Antibody design against 7,8-dihydroneopterin aldolase

The binder covered a surface of bacterial 7,8-dihydroneopterin aldolase made up of a helix, the loop leading into it, and neighbouring strands that run out toward the C-terminus. All structures and binding outcomes here were predicted by computer, and none was measured in an assay.

Target sequence: MGIITVSGIKLYAYHGCMQEEAKIGSDYEVDIMIESDLSKAAMSDNLKQTVDYVAVNKIVTEEMAIRSNLLEHVVQRIIAKLTNNHPEIVFMEVSVAKLNPPINGNVNRVVVTEFFEKPLDDLQ

Starting antibody Fv: VH: QVQLVQSGAEVKKPGSSVKVSCKASGGTFSSYILSWVRQAPGQGLEWMGRIKPRSGTTNYAQKFQGRVTITADKSTSTAYMELSSLRSEDTAVYYCARSKGVVKGDLYIKTMYVWGQGTAVTVSS VL: DIQMTQSPSSLSASVGDRVTITCRASQSIYEFLSWYQQKPGKAPKLLIYAADNLESGVPSRFSGSGSGTDFTLTITSLQPEDFATYYCQQNLVYPWTFGQGTKVEIK

Co-folded model of the target and the binder:
Amino acid sequence: MGIITVSGIKLYAYHGCMQEEAKIGSDYEVDIMIESDLSKAAMSDNLKQTVDYVAVNKIVTEEMAIRSNLLEHVVQRIIAKLTNNHPEIVFMEVSVAKLNPPINGNVNRVVVTEFFEKPLDDLQ
Amino acid sequence: QVQLVQSGAEVKKPGSSVKVSCKASGGTFSSYILSWVRQAPGQGLEWMGRIKPRSGTTNYAQKFQGRVTITADKSTSTAYMELSSLRSEDTAVYYCARSKGVVKGDLYIKTMYVWGQGTAVTVSS
Amino acid sequence: DIQMTQSPSSLSASVGDRVTITCRASQSIYEFLSWYQQKPGKAPKLLIYAADNLESGVPSRFSGSGSGTDFTLTITSLQPEDFATYYCQQNLVYPWTFGQGTKVEIK
């Protein structure tokens, strides 16, 4: 098992329910933590058997460029895309933060965090 | 297969608290999301909150914020829901439910696929 | 919160009938919708997840469709054991919310 963290991915994106959010946009920060089975890659020293940090950043950038009304939706898209492309992932946490959100009160960020965990058969 | 077995029925007075247990059996205590859902007599289903047993983090419906506490004990594979300051309208059957996550196309979707048998809680003066 | 509205609230049908239950979300939930069956005195049972995926062990006469805000549960050739209350539920945004239920009675 290995842990890979890609923190502080800064992006400009246009998520949200309001028309002004779609036109003006906001700054976002994405953080991802991945646990994967690296035993095969470590024994062979083969990059193809590890999670590629460049590919992770590319996927996040592409999914954040596709507008969603809800941050929950974009988080679930990011999880699906990463797990489809990287079956070695056994656990993942994804956080999407909208910085300086347009809400009452002096709020620095609104964060949505979701988890993936590879299914285990508890009775195998 | 995984099963969820809940504690027995309870009768409570207004103003008191109730703590319902939910034990996973037939497998290891999962890091999947565990939710609590209630159903008042003759009424529909109402989601109360959930816990992620791996981290212990919780999310509560605003209606119950401040009155509900959901916890998990990994060593006993048991989750708990405690509801305080009970009122007569809290009379309901309380269910625990375990979610699974599935990937469908470009979405990761969670769903409550295993439910406990329910715990009847009656609040009467 | 996302409001889920089911229609009808109840219906009566004969064995062998096709039954359709609809569910509407107050805003788009994409495909984040589950359908549950509940018989009297029992816990809910998952029938359909992700709008149209049949849960393992559920008879093929059950099907789901829809996306966005409008969803449908269909039972083709209703059986006596299908007498129950059916709930839709969105699982995109916390708090997760249910429709008010549809009671199916067999004539």

Numbering is sequential along each chain and follows no antibody scheme. Binder residues are marked VH or VL, and unmarked residues are the target's. Each step edited the baseline, meaning the best design so far, and was compared with it.

The first step was VH Leu107→Tyr in CDR-H3, where the leucine lay against His73 on the helix. With tyrosine installed, the binder was predicted to be far inferior. No reliable pose emerged, so the reason can only be inferred: the site may suit leucine's size and nonpolar character better than a long, rigid phenol.

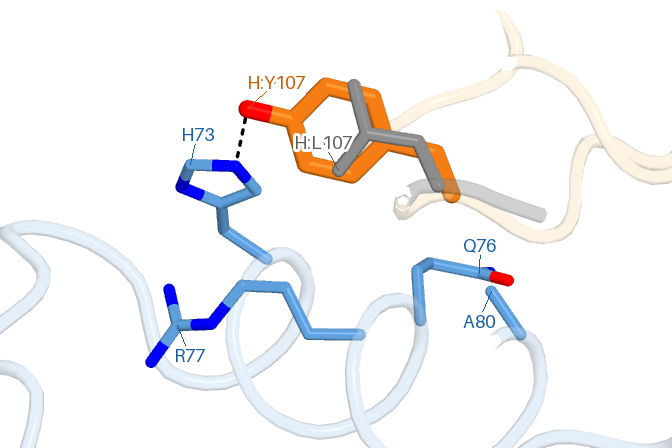
VH Leu107→Tyr near His73, Gln76, Arg77 and Ala80, with the old side chain gray, the new one orange and target residues blue. Throughout, dashed lines are the polar contacts of just the one model drawn; some don't hold up in repeat predictions, and the text doesn't count them.

Next came VH Tyr108→Asp. This tyrosine packed against Ile79, Ala80 and Phe116, and its backbone hydrogen-bonded to that of Gln76. As a result of the edit, predicted affinity fell sharply. The variant could not be placed with confidence. A short, charged side chain would probably leave that hydrophobic patch uncovered and be costly to bury.

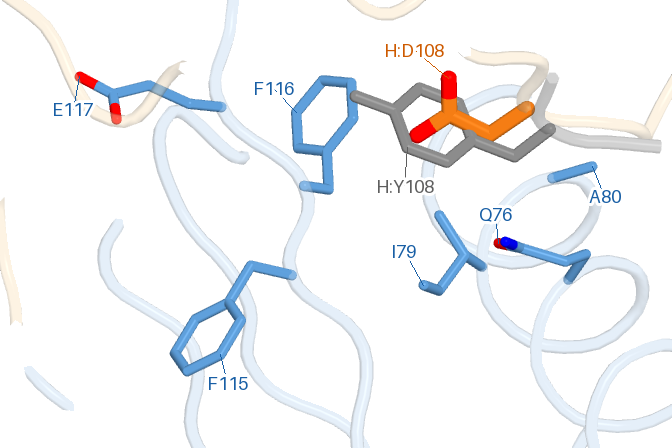
VH Tyr108→Asp, laid onto the earlier pose, near Gln76, Ile79, Ala80 and Phe116.

The third step combined VH Leu107→Glu, VL Tyr30→Leu and VL Tyr94→Asp. VH Leu107 and VL Tyr30 both touched His73, the latter also hydrogen-bonding to the Asn69 backbone, while VL Tyr94 grazed Glu114. Against the baseline, the set greatly lowered predicted affinity. The pose was uncertain. Disturbed packing on His73, a lost hydroxyl and new acids facing an acidic surface were all plausible, inseparable causes.

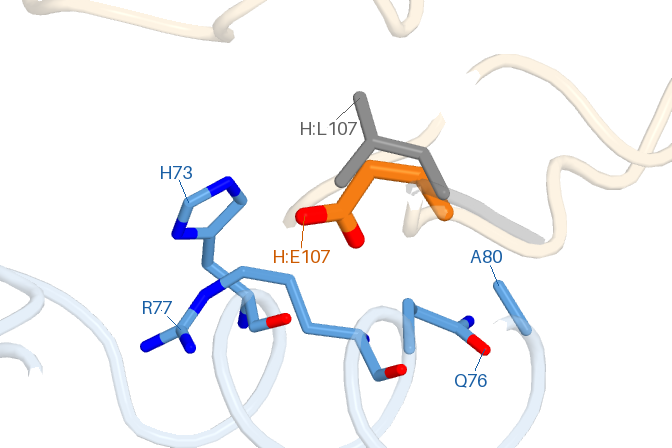
VH Leu107→Glu, laid onto the earlier pose, near His73, Gln76 and Arg77.

VH Gly27→His added a side chain in CDR-H1 where there had been no steady contact. The prediction: essentially no change in binding. The histidine only brushed Leu120, and VH Tyr32 lost its packing on Pro119, suggesting that little depended on this edge. The edit was dropped.

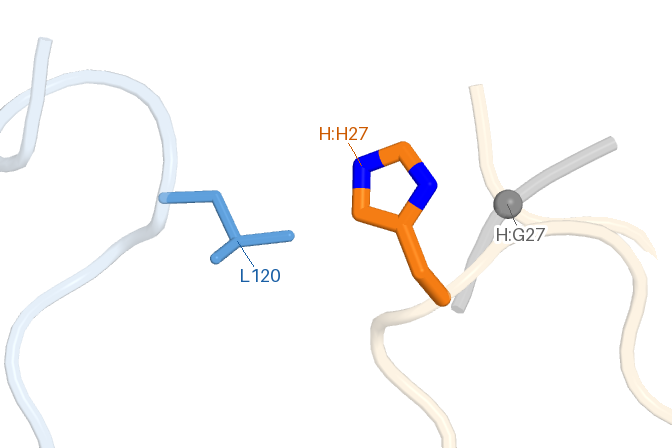
VH Gly27→His near Leu120, with the old binder laid onto the new pose.

VL Phe32→Ser removed a CDR-L1 ring that rested on Gln76. The variant was predicted to be a worse binder than the baseline. Its placement was unreliable, but serine is presumably too small to cover the glutamine as the ring had.

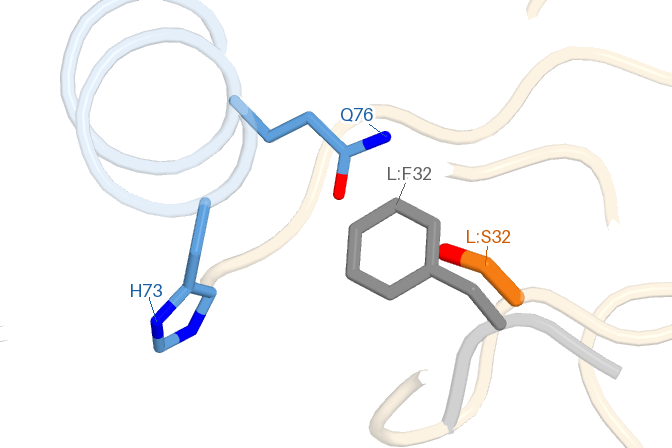
VL Phe32→Ser near His73 and Gln76.

Step six joined VH Lys52→Met, VH Lys110→Tyr and VL Phe32→Tyr. The old residues respectively packed on Phe115, bound the Glu114 carboxylate and Phe115 backbone, and rested on Gln76. With these installed, the binder was predicted to be inferior. No dependable pose resulted. Losing the polar bonds of VH Lys110 may have mattered, but no edit was tested alone.

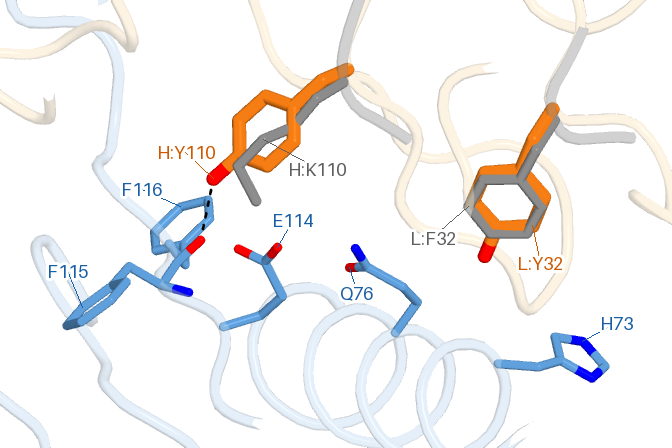
VH Lys110→Tyr and VL Phe32→Tyr near Gln76, Glu114 and Phe115.

VH Ser31→Asn changed a CDR-H1 residue lying against Glu117. After this edit, predicted affinity held about level. Asparagine kept the contact, while VH Arg54 lost its salt bridge to Glu117, which was therefore perhaps dispensable. The baseline retained serine.

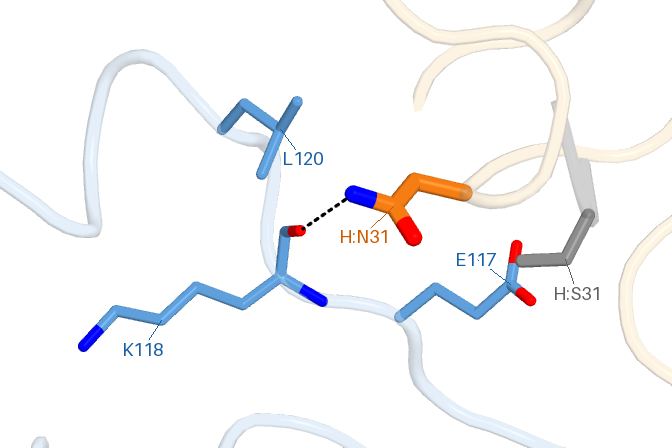
VH Ser31→Asn near Glu117, Lys118 and Leu120.

VH Gly26→Ala altered a position with no lasting target contact. It kept computed affinity near baseline. The added methyl group found no partner either, which probably explains the result, and it was not carried forward.

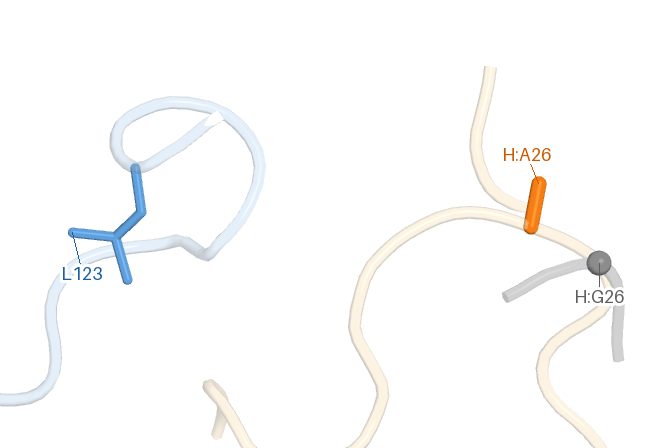
VH Gly26→Ala, shown with Leu123.

Step nine made VH Thr28→Arg, VL Tyr30→Asp and VL Leu92→His. The threonine had no steady contact, the tyrosine engaged Asn69 and His73, and the leucine packed on Leu70 and Glu72. The prediction: a much worse binder. No trustworthy pose was found. Two residues covering the start of the helix had become more polar, a possible cause, although the arginine could also have contributed.

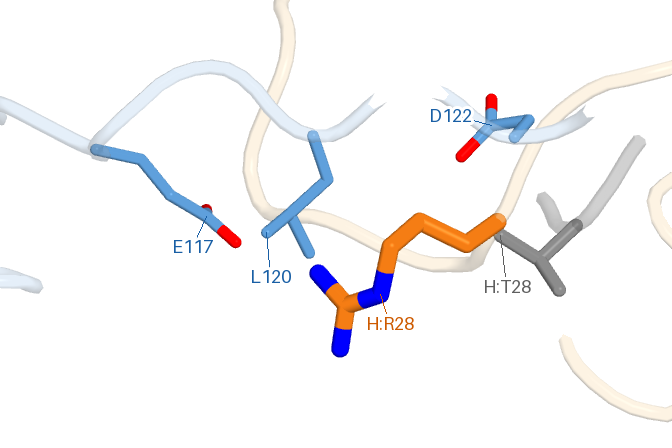
VH Thr28→Arg, laid onto the earlier pose, near Glu117, Leu120 and Asp122.

VH Gly105→Ala, VH Leu107→Trp and VL Ser28→Gly followed together. The old residues respectively grazed Asn84, packed on His73 and grazed Leu70. This variant was predicted to bind far worse than the baseline, and its pose was unresolved. Tryptophan may have crowded the helix, or alanine strained the loop. Every replacement of VH Leu107 had now accompanied a large loss, though only tyrosine was tested alone.

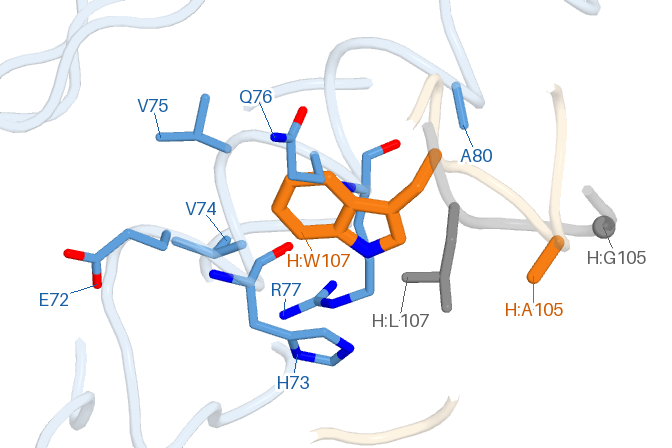
VH Leu107→Trp and VH Gly105→Ala, laid onto the earlier pose, near His73, Gln76, Arg77 and Ala80.

Step eleven comprised VH Gly27→Asn, at a position without steady contact, VH Tyr108→Arg, over Ile79, Ala80 and Phe116, and VL Phe32→Trp, over Gln76. With all three installed, the binder was predicted to be far inferior. It had no convincing pose. A charge on the hydrophobic patch would fit the earlier aspartate result, but the other edits could have shared responsibility.

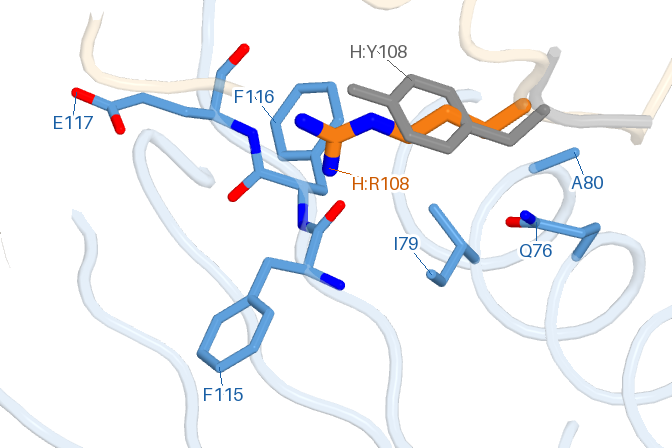
VH Tyr108→Arg, laid onto the earlier pose, near Ile79, Ala80 and Phe116.

VH Lys52→His replaced a CDR-H2 lysine that packed on Phe115. As a result, predicted affinity rose greatly, and this became the baseline. The histidine touched both Phe91 and Phe115, and VH Ser55 also settled on Phe115. A compact ring probably suited this aromatic pair better than a flexible, charged chain. The gain came despite the loss of the VH Lys110 salt bridge to Glu114, the VL Tyr30 hydrogen bond to Asn69 and VH Tyr108 packing on Ala80.

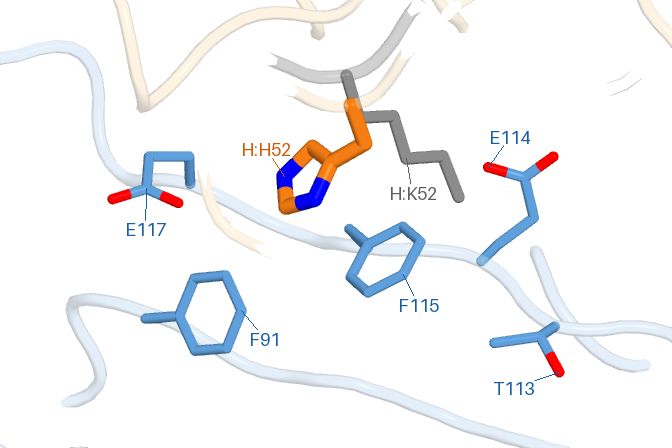
VH Lys52→His near Phe91 and Phe115.

VH Arg54→Met changed a residue that packed on Phe91 and formed a salt bridge with Glu35. Relative to the new baseline, it lowered predicted affinity. Methionine preserved the packing but could not pair with the glutamate, so the charge appeared to be worth keeping.

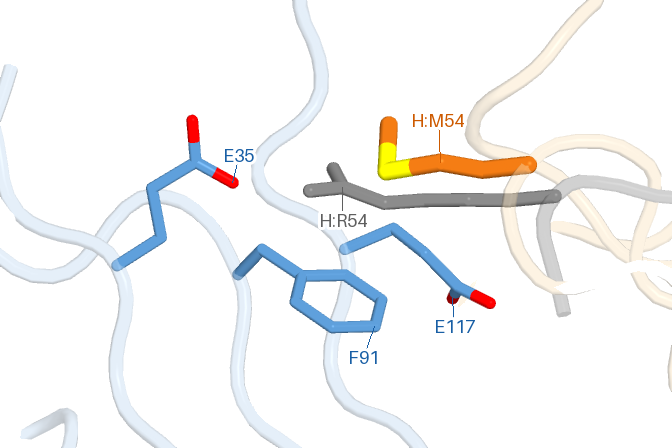
VH Arg54→Met near Glu35, Phe91 and Glu117.

VL Tyr94→Thr shortened a CDR-L3 residue that by now hydrogen-bonded to Glu114. The prediction: about the same binding. Threonine made no steady contact, but VH Arg50 formed a salt bridge with Glu114, VH Asp106 met Arg77 and VH Tyr108 regained Ala80. These may have compensated, and the baseline stayed unchanged.

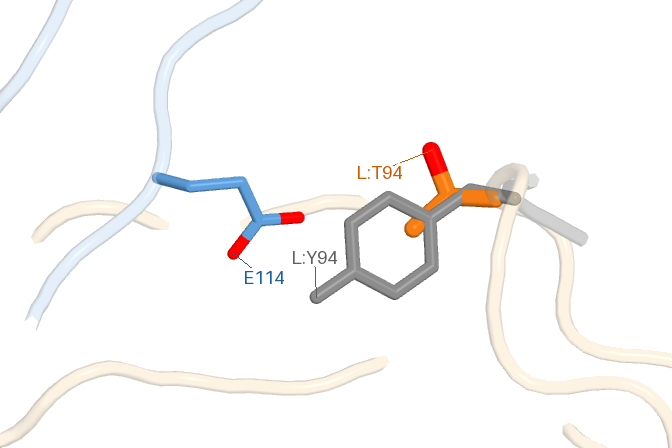
VL Tyr94→Thr near Glu114.

VH Val103→His edited a CDR-H3 residue resting on Ala80. The variant was predicted to be a better binder than the baseline and replaced it. Histidine kept that packing and hydrogen-bonded to Thr83, while VH Tyr108 recovered Ala80 and VH Lys110 its salt bridge to Glu114. The ring likely helped by offering a polar nitrogen that valine lacked.

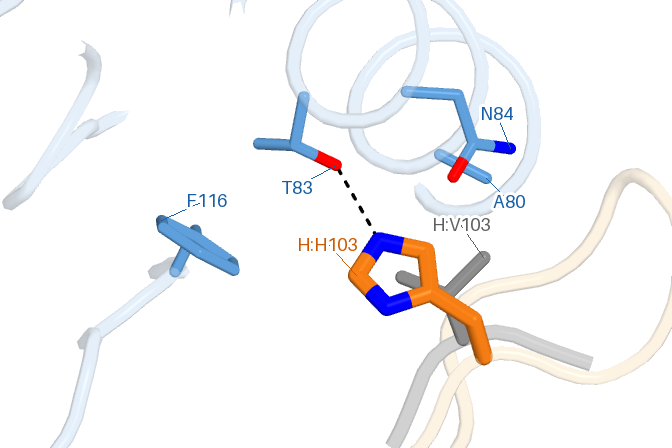
VH Val103→His near Ala80, Thr83 and Phe116.

VH Thr57→Phe enlarged a CDR-H2 residue that only skimmed Phe115. With phenylalanine installed, the binder was predicted to be roughly equivalent. The ring packed on Thr113 and Phe115, VH Arg50 paired with Glu114, and VL Tyr94 packed against that glutamate. The contacts did not explain why no gain followed, and the edit was left out.

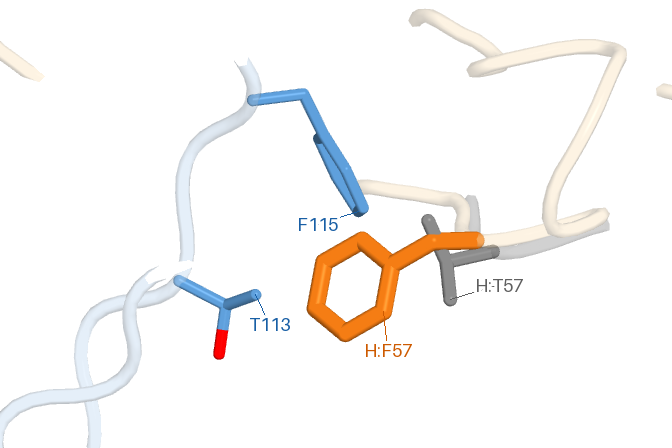
VH Thr57→Phe near Thr113 and Phe115.

The next step combined VH Ser55→Arg, VH Asp106→Asn and VL Leu92→Ile. The serine touched Phe115, the aspartate grazed Gln76, Arg77 and Ala80, and the leucine then packed only on Glu72. As a result of these edits, predicted affinity increased, and all were kept. The arginine lay across Phe91 and Phe115 and formed a salt bridge with Glu93, the asparagine packed on Arg77, and the isoleucine covered Leu70, Glu72 and His73. VH Leu107 regained His73, VL Tyr30 regained its bond to Asn69 and VL Val93 reached Leu70, while VL Tyr94 lost its bond to Glu114. Charge pairing and fuller packing may both have helped, but no single edit could be credited.

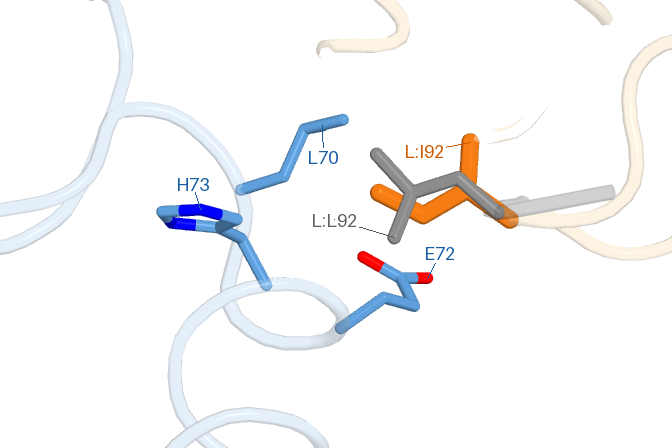
VL Leu92→Ile near Leu70, Glu72 and His73.

That design was the best overall, with a confidently modelled interface and far better predicted binding than the start. It carried VH Lys52→His, VH Ser55→Arg, VH Val103→His, VH Asp106→Asn and VL Leu92→Ile.

Final sequence: VH: QVQLVQSGAEVKKPGSSVKVSCKASGGTFSSYILSWVRQAPGQGLEWMGRIHPRRGTTNYAQKFQGRVTITADKSTSTAYMELSSLRSEDTAVYYCARSKGVHKGNLYIKTMYVWGQGTAVTVSS VL: DIQMTQSPSSLSASVGDRVTITCRASQSIYEFLSWYQQKPGKAPKLLIYAADNLESGVPSRFSGSGSGTDFTLTITSLQPEDFATYYCQQNIVYPWTFGQGTKVEIK

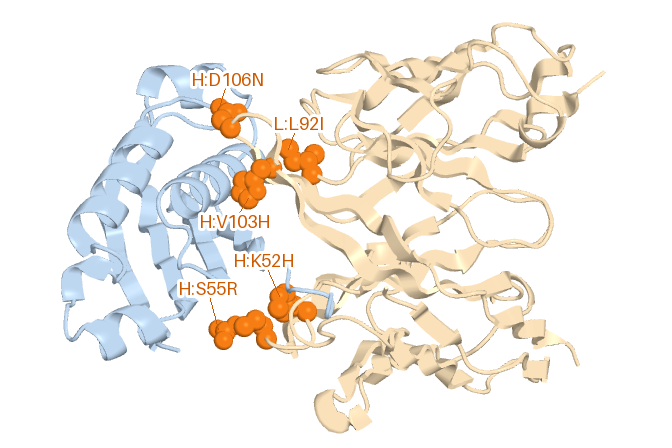
The final complex, with the target pale blue, the binder pale orange and side chains differing from the start as orange spheres.

On the helix, the predictions favor leucine at VH 107 against His73, tyrosine at VH 108 over Ile79, Ala80 and Phe116, and phenylalanine at VL 32 on Gln76. They also favor a residue at VH 103 that, like histidine, can both pack on Ala80 and hydrogen-bond to Thr83. On the strands, they favor a compact ring at VH 52 against Phe91 and Phe115, with a positive charge at VH 54 for Glu35. VH Arg55 by Glu93, VH Asn106 by Arg77, VH Lys110 by Glu114, and VL Tyr30 and VL Ile92 around Leu70 and His73 belong to the favored interface, but were only edited in groups.

The predictions argue against a larger ring at VH 107, a charge at VH 108, a small residue at VL 32 and a neutral one at VH 54. The single edits at VH 26, 27, 31 and 57 and VL 94 made little computed difference, even where they added contact.